Researcher: The target is a TfoX family protein from Sphingobacteriaceae, possibly just one domain of it, and the binder is a helical minibinder of 94 residues.

Target: MKRMYDLQMADRIRELLVDHEDVIEKMMFNGLCFMVDDKMLICVTNDDLLCRIGEASAAEELGKGTCRQMIMRGRASKHFVYVPIEAAAHEKDLKYWVGLCLNFNPQAESSKRNK

Starting binder: NEMIEMMAEIAIDNLRDIAEDYMDDDPELMEKYLKELEEVKSMSLLDQVKKLKEIAEIFFEIFKDDDEVAEVVILLLPNIQDIAEKYIKELESQ

What is the site like?

Modeller: It spans strands and loops of the target, with greasy residues such as Met28, Phe29, Met70, Met72 and Phe80 alongside the basic Arg73, Arg75 and Arg113. The binder meets it mainly with its first and fourth helices. Every structure and binding effect here is a computed prediction, not a measurement.

Researcher: In the binder, Lys64 hydrogen-bonds through its backbone to target Arg75, and Ile83 rests on target Phe29. How do lysine 64 to glutamate and isoleucine 83 to asparagine look for binding?

Modeller: Poor; predicted binding deteriorates, and no reliable pose emerges. A polar asparagine may be a bad partner for the phenyl ring, but either mutation could be responsible.

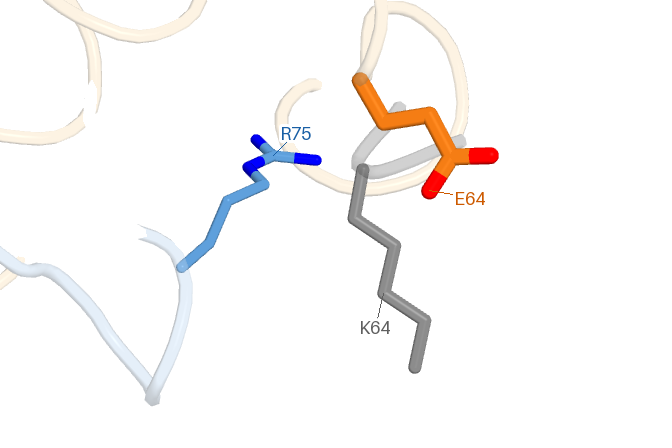
Lysine 64 to glutamate near target Arg75, with the old side chain gray, the new one orange and target residues blue. Here and below, any dashes link polar atoms that lie close in one sampled model; the text follows the consensus of the predictions, so the two can differ.

Researcher: Binder Tyr22 lies against target Lys112, and binder Asp82 forms a salt bridge with target Arg73. With tyrosine 22 to phenylalanine and aspartate 82 to tyrosine, is the design tighter or looser?

Modeller: Looser, by prediction, and its placement is uncertain. Losing the charge that pairs with Arg73 is a plausible cause, though the missing hydroxyl at 22 could also matter.

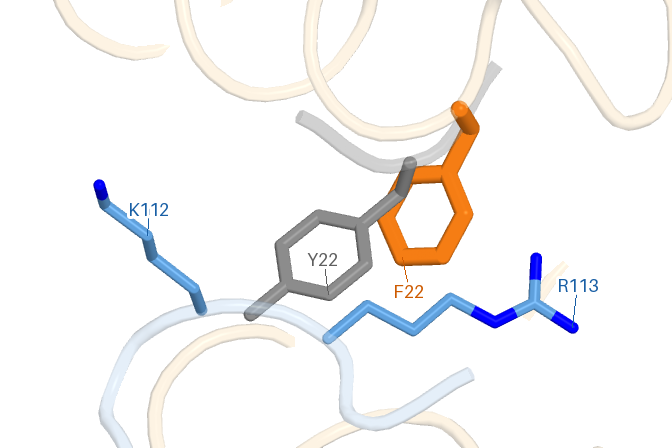
Tyrosine 22 to phenylalanine, with target Lys112 and Arg113.

Researcher: Leu76, in the binder's fourth helix, packs against target Phe29. I'm deciding whether to order leucine 76 to glutamate. Does it bind better or worse?

Modeller: Better; modelled binding improves, and this becomes the working design. Glu76 touches target Met28 and Phe29 and hydrogen-bonds to the Phe29 backbone. That ring now meets binder Val72 and Leu75 instead of the first helix's Met7, Ile10 and Ala11. Glutamate probably helps by satisfying a backbone group, which leucine's side chain cannot do.

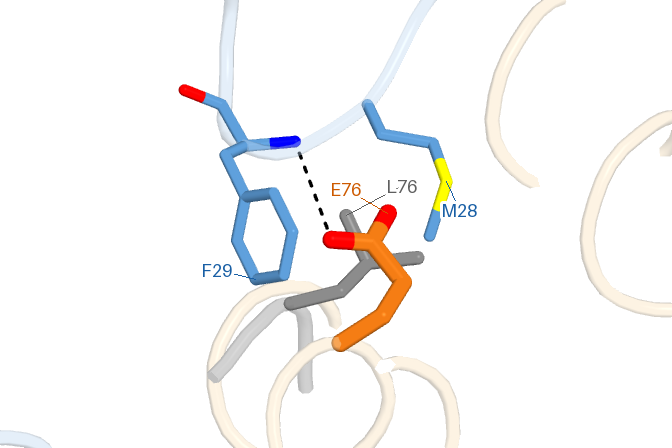
Leucine 76 to glutamate, with target Met28 and Phe29.

Researcher: Binder Met3 touches target Lys2 and Met4, and binder Pro78 touches target Arg73. What is the outlook for methionine 3 to glutamine with proline 78 to leucine?

Modeller: Promising: predicted binding improves, and both join the working design. Gln3 keeps only Lys2, while Leu78 reaches target Met72, Arg73 and Arg75. Binder Glu85 gains a salt bridge to Arg73, though Gln81 loses its hydrogen bond there. Leucine may suit the arginines' hydrocarbon stems and steady the helix, but the two mutations share the credit.

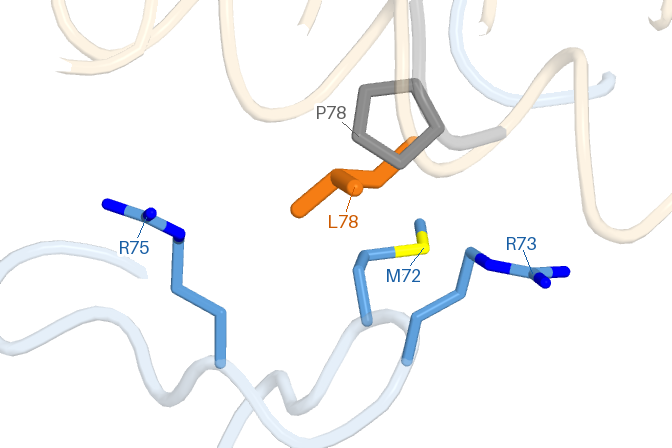
Proline 78 to leucine, with target Met72, Arg73 and Arg75.

Researcher: Binder Glu76 has that backbone bond and its contacts with target Met28 and Phe29. Does glutamate 76 to alanine give a tighter or a looser binder than the working design?

Modeller: Much looser in the prediction, with no dependable pose. A methyl group cannot make the hydrogen bond and offers less surface, which likely explains it.

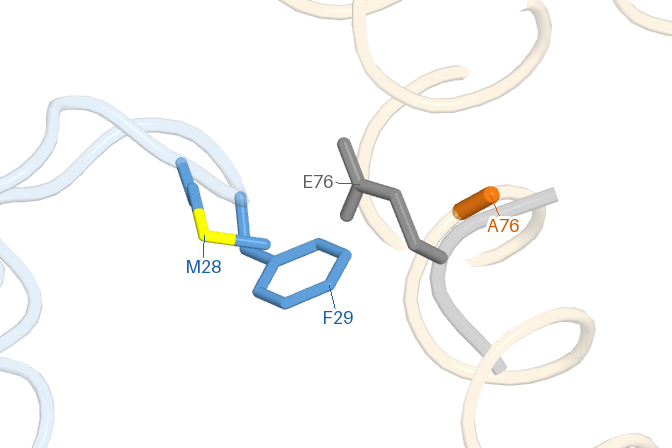
Glutamate 76 to alanine, with target Met28 and Phe29.

Researcher: Binder Glu71 only grazes target Ser77, Lys78, His79, Phe80 and Glu109. Would glutamate 71 to serine bind better or worse?

Modeller: Far worse; computed binding drops sharply. Ser71 just brushes target Arg52 and Phe80, and binder Val72 loses target Phe29. Such faint contacts don't explain the size of the loss, though negative charge may be useful near this basic surface.

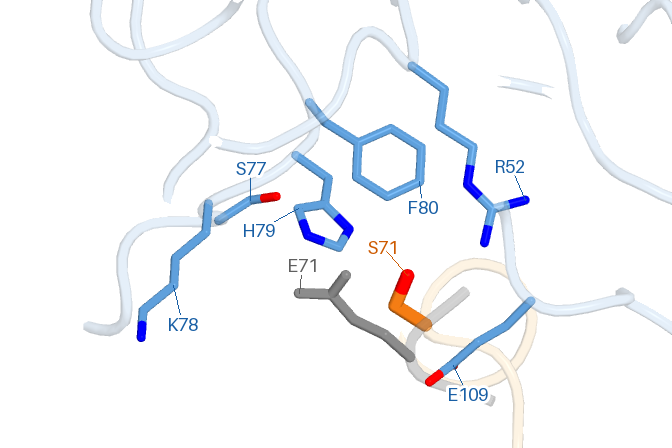
Glutamate 71 to serine, with target Arg52, Ser77, Lys78, His79, Phe80 and Glu109.

Researcher: Binder Gln3 sits against target Lys2, and Asp66, in a binder loop, pairs with target Arg113. How do glutamine 3 to histidine and aspartate 66 to asparagine look?

Modeller: Very poor; predicted binding falls steeply, and the binder has no convincing placement. Asparagine gives up the charge for that salt bridge, but its effect can't be separated from the histidine's.

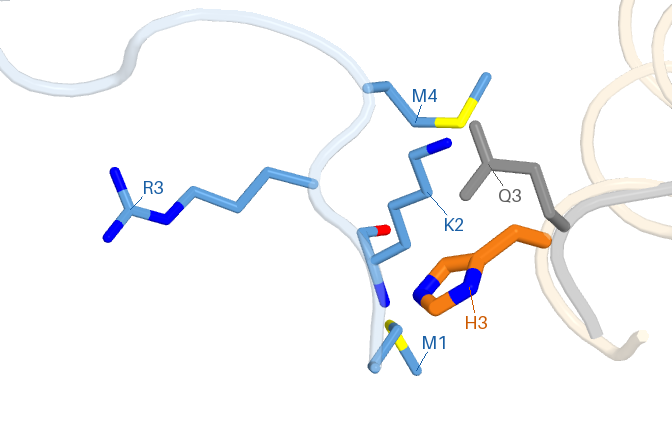
Glutamine 3 to histidine, laid onto the earlier design's pose, with target Met1, Lys2, Arg3 and Met4.

Researcher: Binder Tyr22 now hydrogen-bonds to the backbone of target Ser111, lies against target Arg113 and bonds to it through its own backbone. Is tyrosine 22 to lysine tighter or looser?

Modeller: Predicted to be far looser. Lys22 keeps all those contacts, while target Phe29 trades binder Val72 and Leu75 for Met7, Ala11 and Ile80. The local contacts don't account for the drop, but a positive charge beside target Lys112 and Arg113 may be unwelcome.

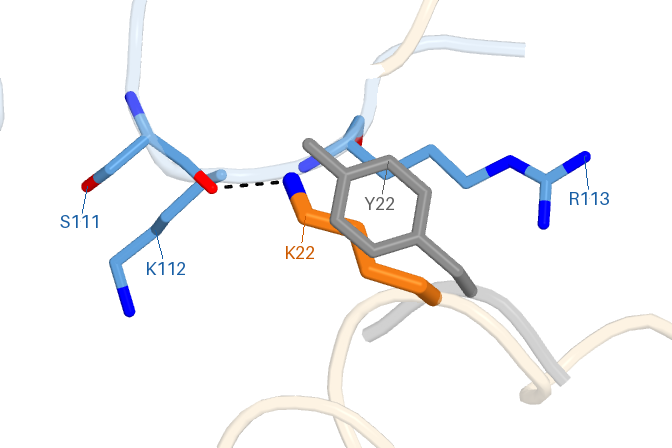
Tyrosine 22 to lysine, with target Ser111, Lys112 and Arg113.

Researcher: Binder Asp66 bridges to target Arg113, and binder Glu71 skims the surface around target Phe80. If I order aspartate 66 to proline with glutamate 71 to aspartate, should I expect better or worse binding?

Modeller: Neither; it is predicted to be about the same, so the working design stands. Pro66 has no lasting target contact, and Asp71 sits near the like-charged target Glu109. The salt bridge from 66 seems dispensable, and keeping an acid at 71 may be enough, unless the two effects cancel.

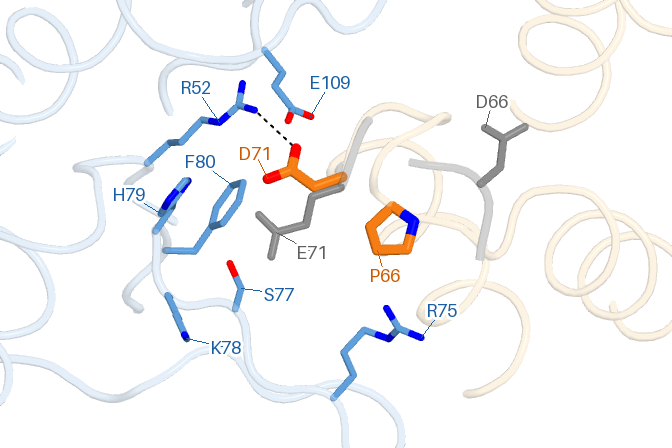
Glutamate 71 to aspartate and aspartate 66 to proline, with target residues including Arg52, Arg75, Phe80 and Glu109.

Researcher: Binder Leu78 rests on target Met72, Arg73 and Arg75. How does leucine 78 to glutamate look for binding?

Modeller: Very poor; modelled binding deteriorates greatly. Glu78 still touches Met72 and Arg73 and even forms a salt bridge with Arg75. However, binder Leu75 loses target Phe80, and binder Asn79 loses its hydrogen bond to target Asn30. Nonpolar packing here appears to be worth more than a charge pair.

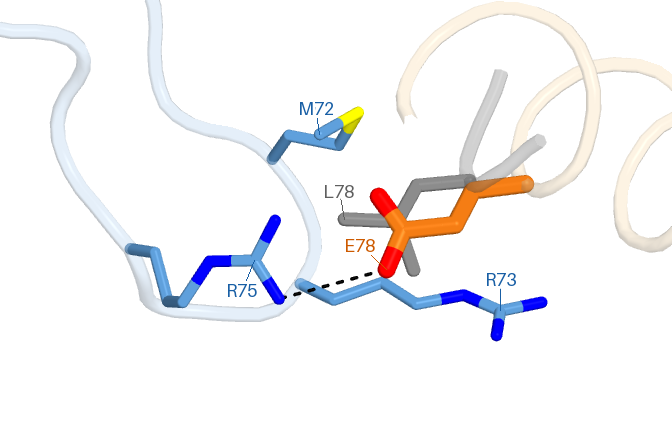
Leucine 78 to glutamate, with target Met72, Arg73 and Arg75.

Researcher: From that same leucine and its three partners, is leucine 78 to tyrosine tighter or looser?

Modeller: Far looser, as computed, without a trustworthy pose. The rigid ring and its hydroxyl may fit badly where a branched aliphatic side chain sits comfortably.

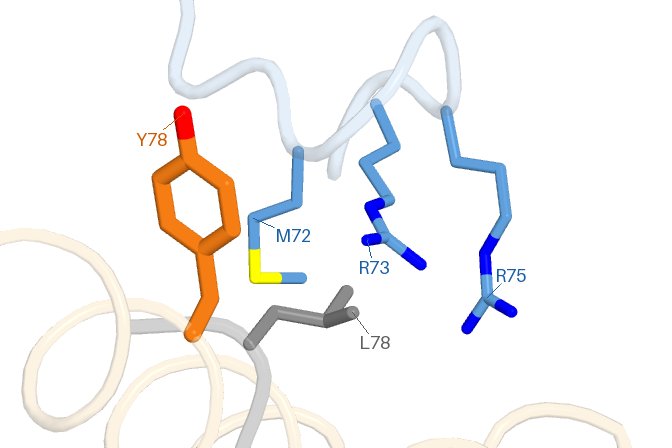
Leucine 78 to tyrosine, with target Met72, Arg73 and Arg75.

Researcher: Binder Ile74 leans on target Arg75. Would isoleucine 74 to alanine bind better or worse?

Modeller: Much worse, according to the prediction. The binder shifts, Ala74 touches target Met72 instead, and binder Val72 leaves target Phe29. Isoleucine's bulk may help hold the fourth helix in position.

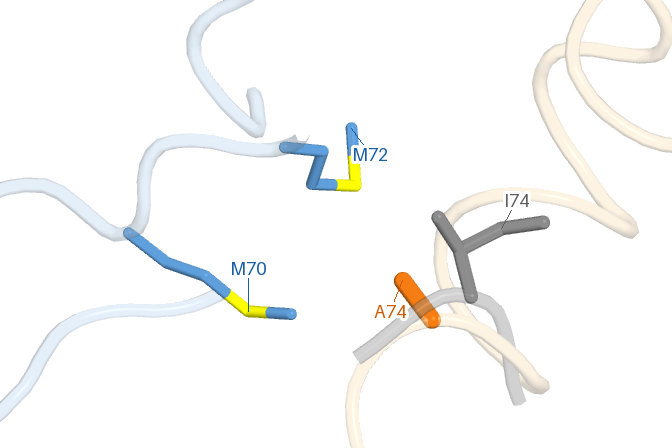
Isoleucine 74 to alanine, with the old binder laid onto the new pose, near target Met70 and Met72.

Researcher: Binder Leu75 nestles among target Phe29, Met70, Met72, Arg75 and Phe80. What about leucine 75 to histidine?

Modeller: Very poor; expected binding drops a long way, and the pose becomes unreliable. These surroundings are mostly hydrophobic, so histidine's polar ring would probably be buried without suitable partners.

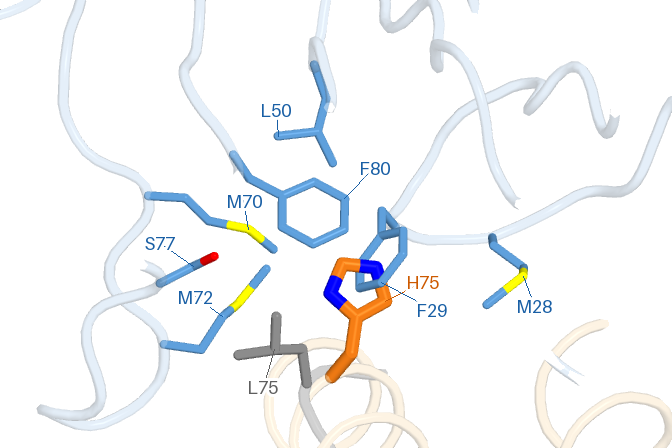
Leucine 75 to histidine, laid onto the earlier design's pose, with target residues including Phe29, Met70, Met72 and Phe80.

Researcher: Glu68, in a binder loop, makes only glancing contact with target Arg113. Is glutamate 68 to aspartate tighter or looser?

Modeller: Tighter, by prediction, and it enters the working design. Asp68 only brushes target Arg113 and Asn114, while binder Ile10 gains target Met4 and binder Gln81 regains its hydrogen bond to target Arg73. A few other contacts are lost, so there is no clear explanation. The shorter acid may suit the loop's shape.

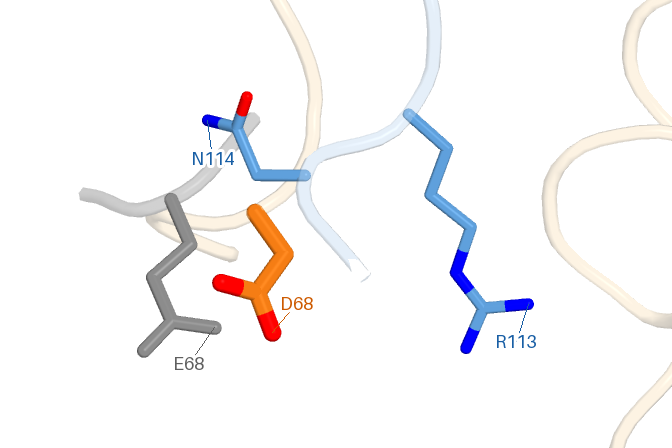
Glutamate 68 to aspartate, with target Arg113 and Asn114.

Researcher: Binder Glu76 still touches target Met28 and Phe29 and bonds to the latter's backbone. In this working design, does glutamate 76 to leucine bind better or worse?

Modeller: Far worse; predicted binding falls heavily. Leu76 keeps only the packing against Phe29, the pose moves, and binder Tyr22 and Asp25 lose contacts with target Arg113. Since alanine also fares badly, the backbone hydrogen bond likely anchors this arrangement.

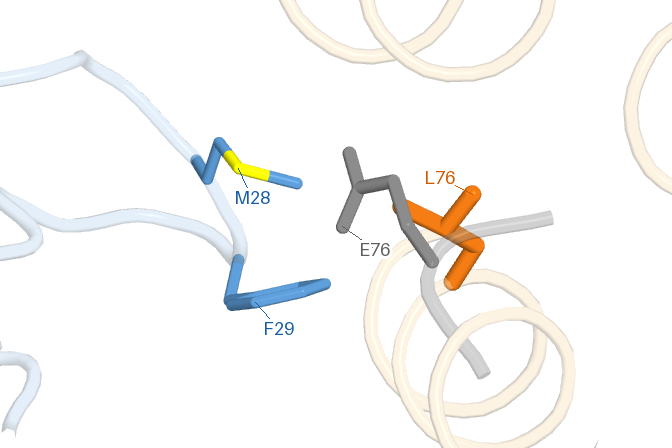
Glutamate 76 to leucine, with target Met28 and Phe29.

Researcher: Binder Glu2 touches target Met1, and binder Leu78 covers target Met72, Arg73 and Arg75. How do glutamate 2 to tryptophan and leucine 78 to tryptophan look?

Modeller: Poor; computed binding weakens. Trp2 lies against target Lys2 and Arg3, and Trp78 keeps leucine's three partners, but the Ile10 contact with target Met4 and the Gln81 bond to target Arg73 disappear. Excess bulk at 78 would fit the tyrosine result, although Trp2 could be responsible.

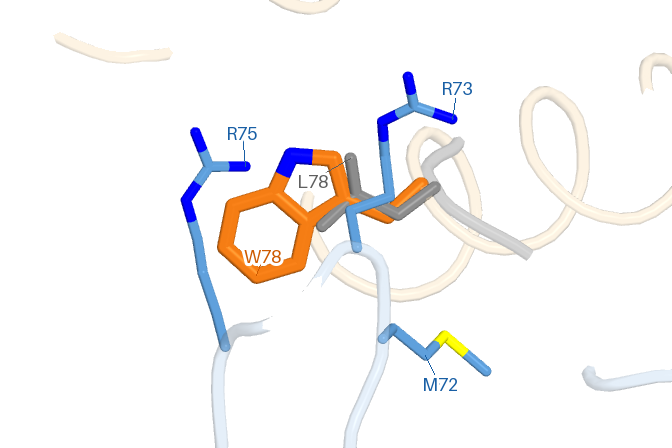
Leucine 78 to tryptophan, with target Met72, Arg73 and Arg75.

Researcher: Which design is best overall?

Modeller: The one carrying methionine 3 to glutamine, glutamate 68 to aspartate, leucine 76 to glutamate and proline 78 to leucine. It is predicted to bind far better than the start, with a confidently modelled interface.

Final binder: NEQIEMMAEIAIDNLRDIAEDYMDDDPELMEKYLKELEEVKSMSLLDQVKKLKEIAEIFFEIFKDDDDVAEVVILELLNIQDIAEKYIKELESQ

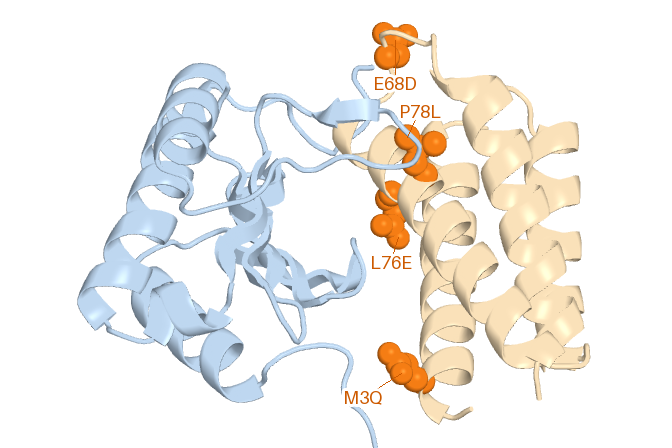
The whole final complex, with the target pale blue, the binder pale orange and side chains that differ from the start as orange spheres.

Researcher: What does this target want from a binder?

Modeller: The predictions favor an interface centered on the binder's fourth helix: glutamate at 76 to bond with the target's Phe29 backbone, leucine at 75 against target Phe29, Met70 and Phe80, and aliphatic bulk at 74 and 78. Around that, they favor tyrosine at 22 and acids at 68 and 71, with aspartate preferred at 68. Binder Asp82 and Glu85 pair with target Arg73, and binder Asp24 and Asp25 with target Arg113, though none is tested alone.

They disfavor alanine or leucine at 76, histidine at 75, alanine at 74, serine at 71, lysine at 22, and an acid or large aromatic at 78. Even beside the target's arginines, a new salt bridge is not predicted to repay the loss of good nonpolar packing.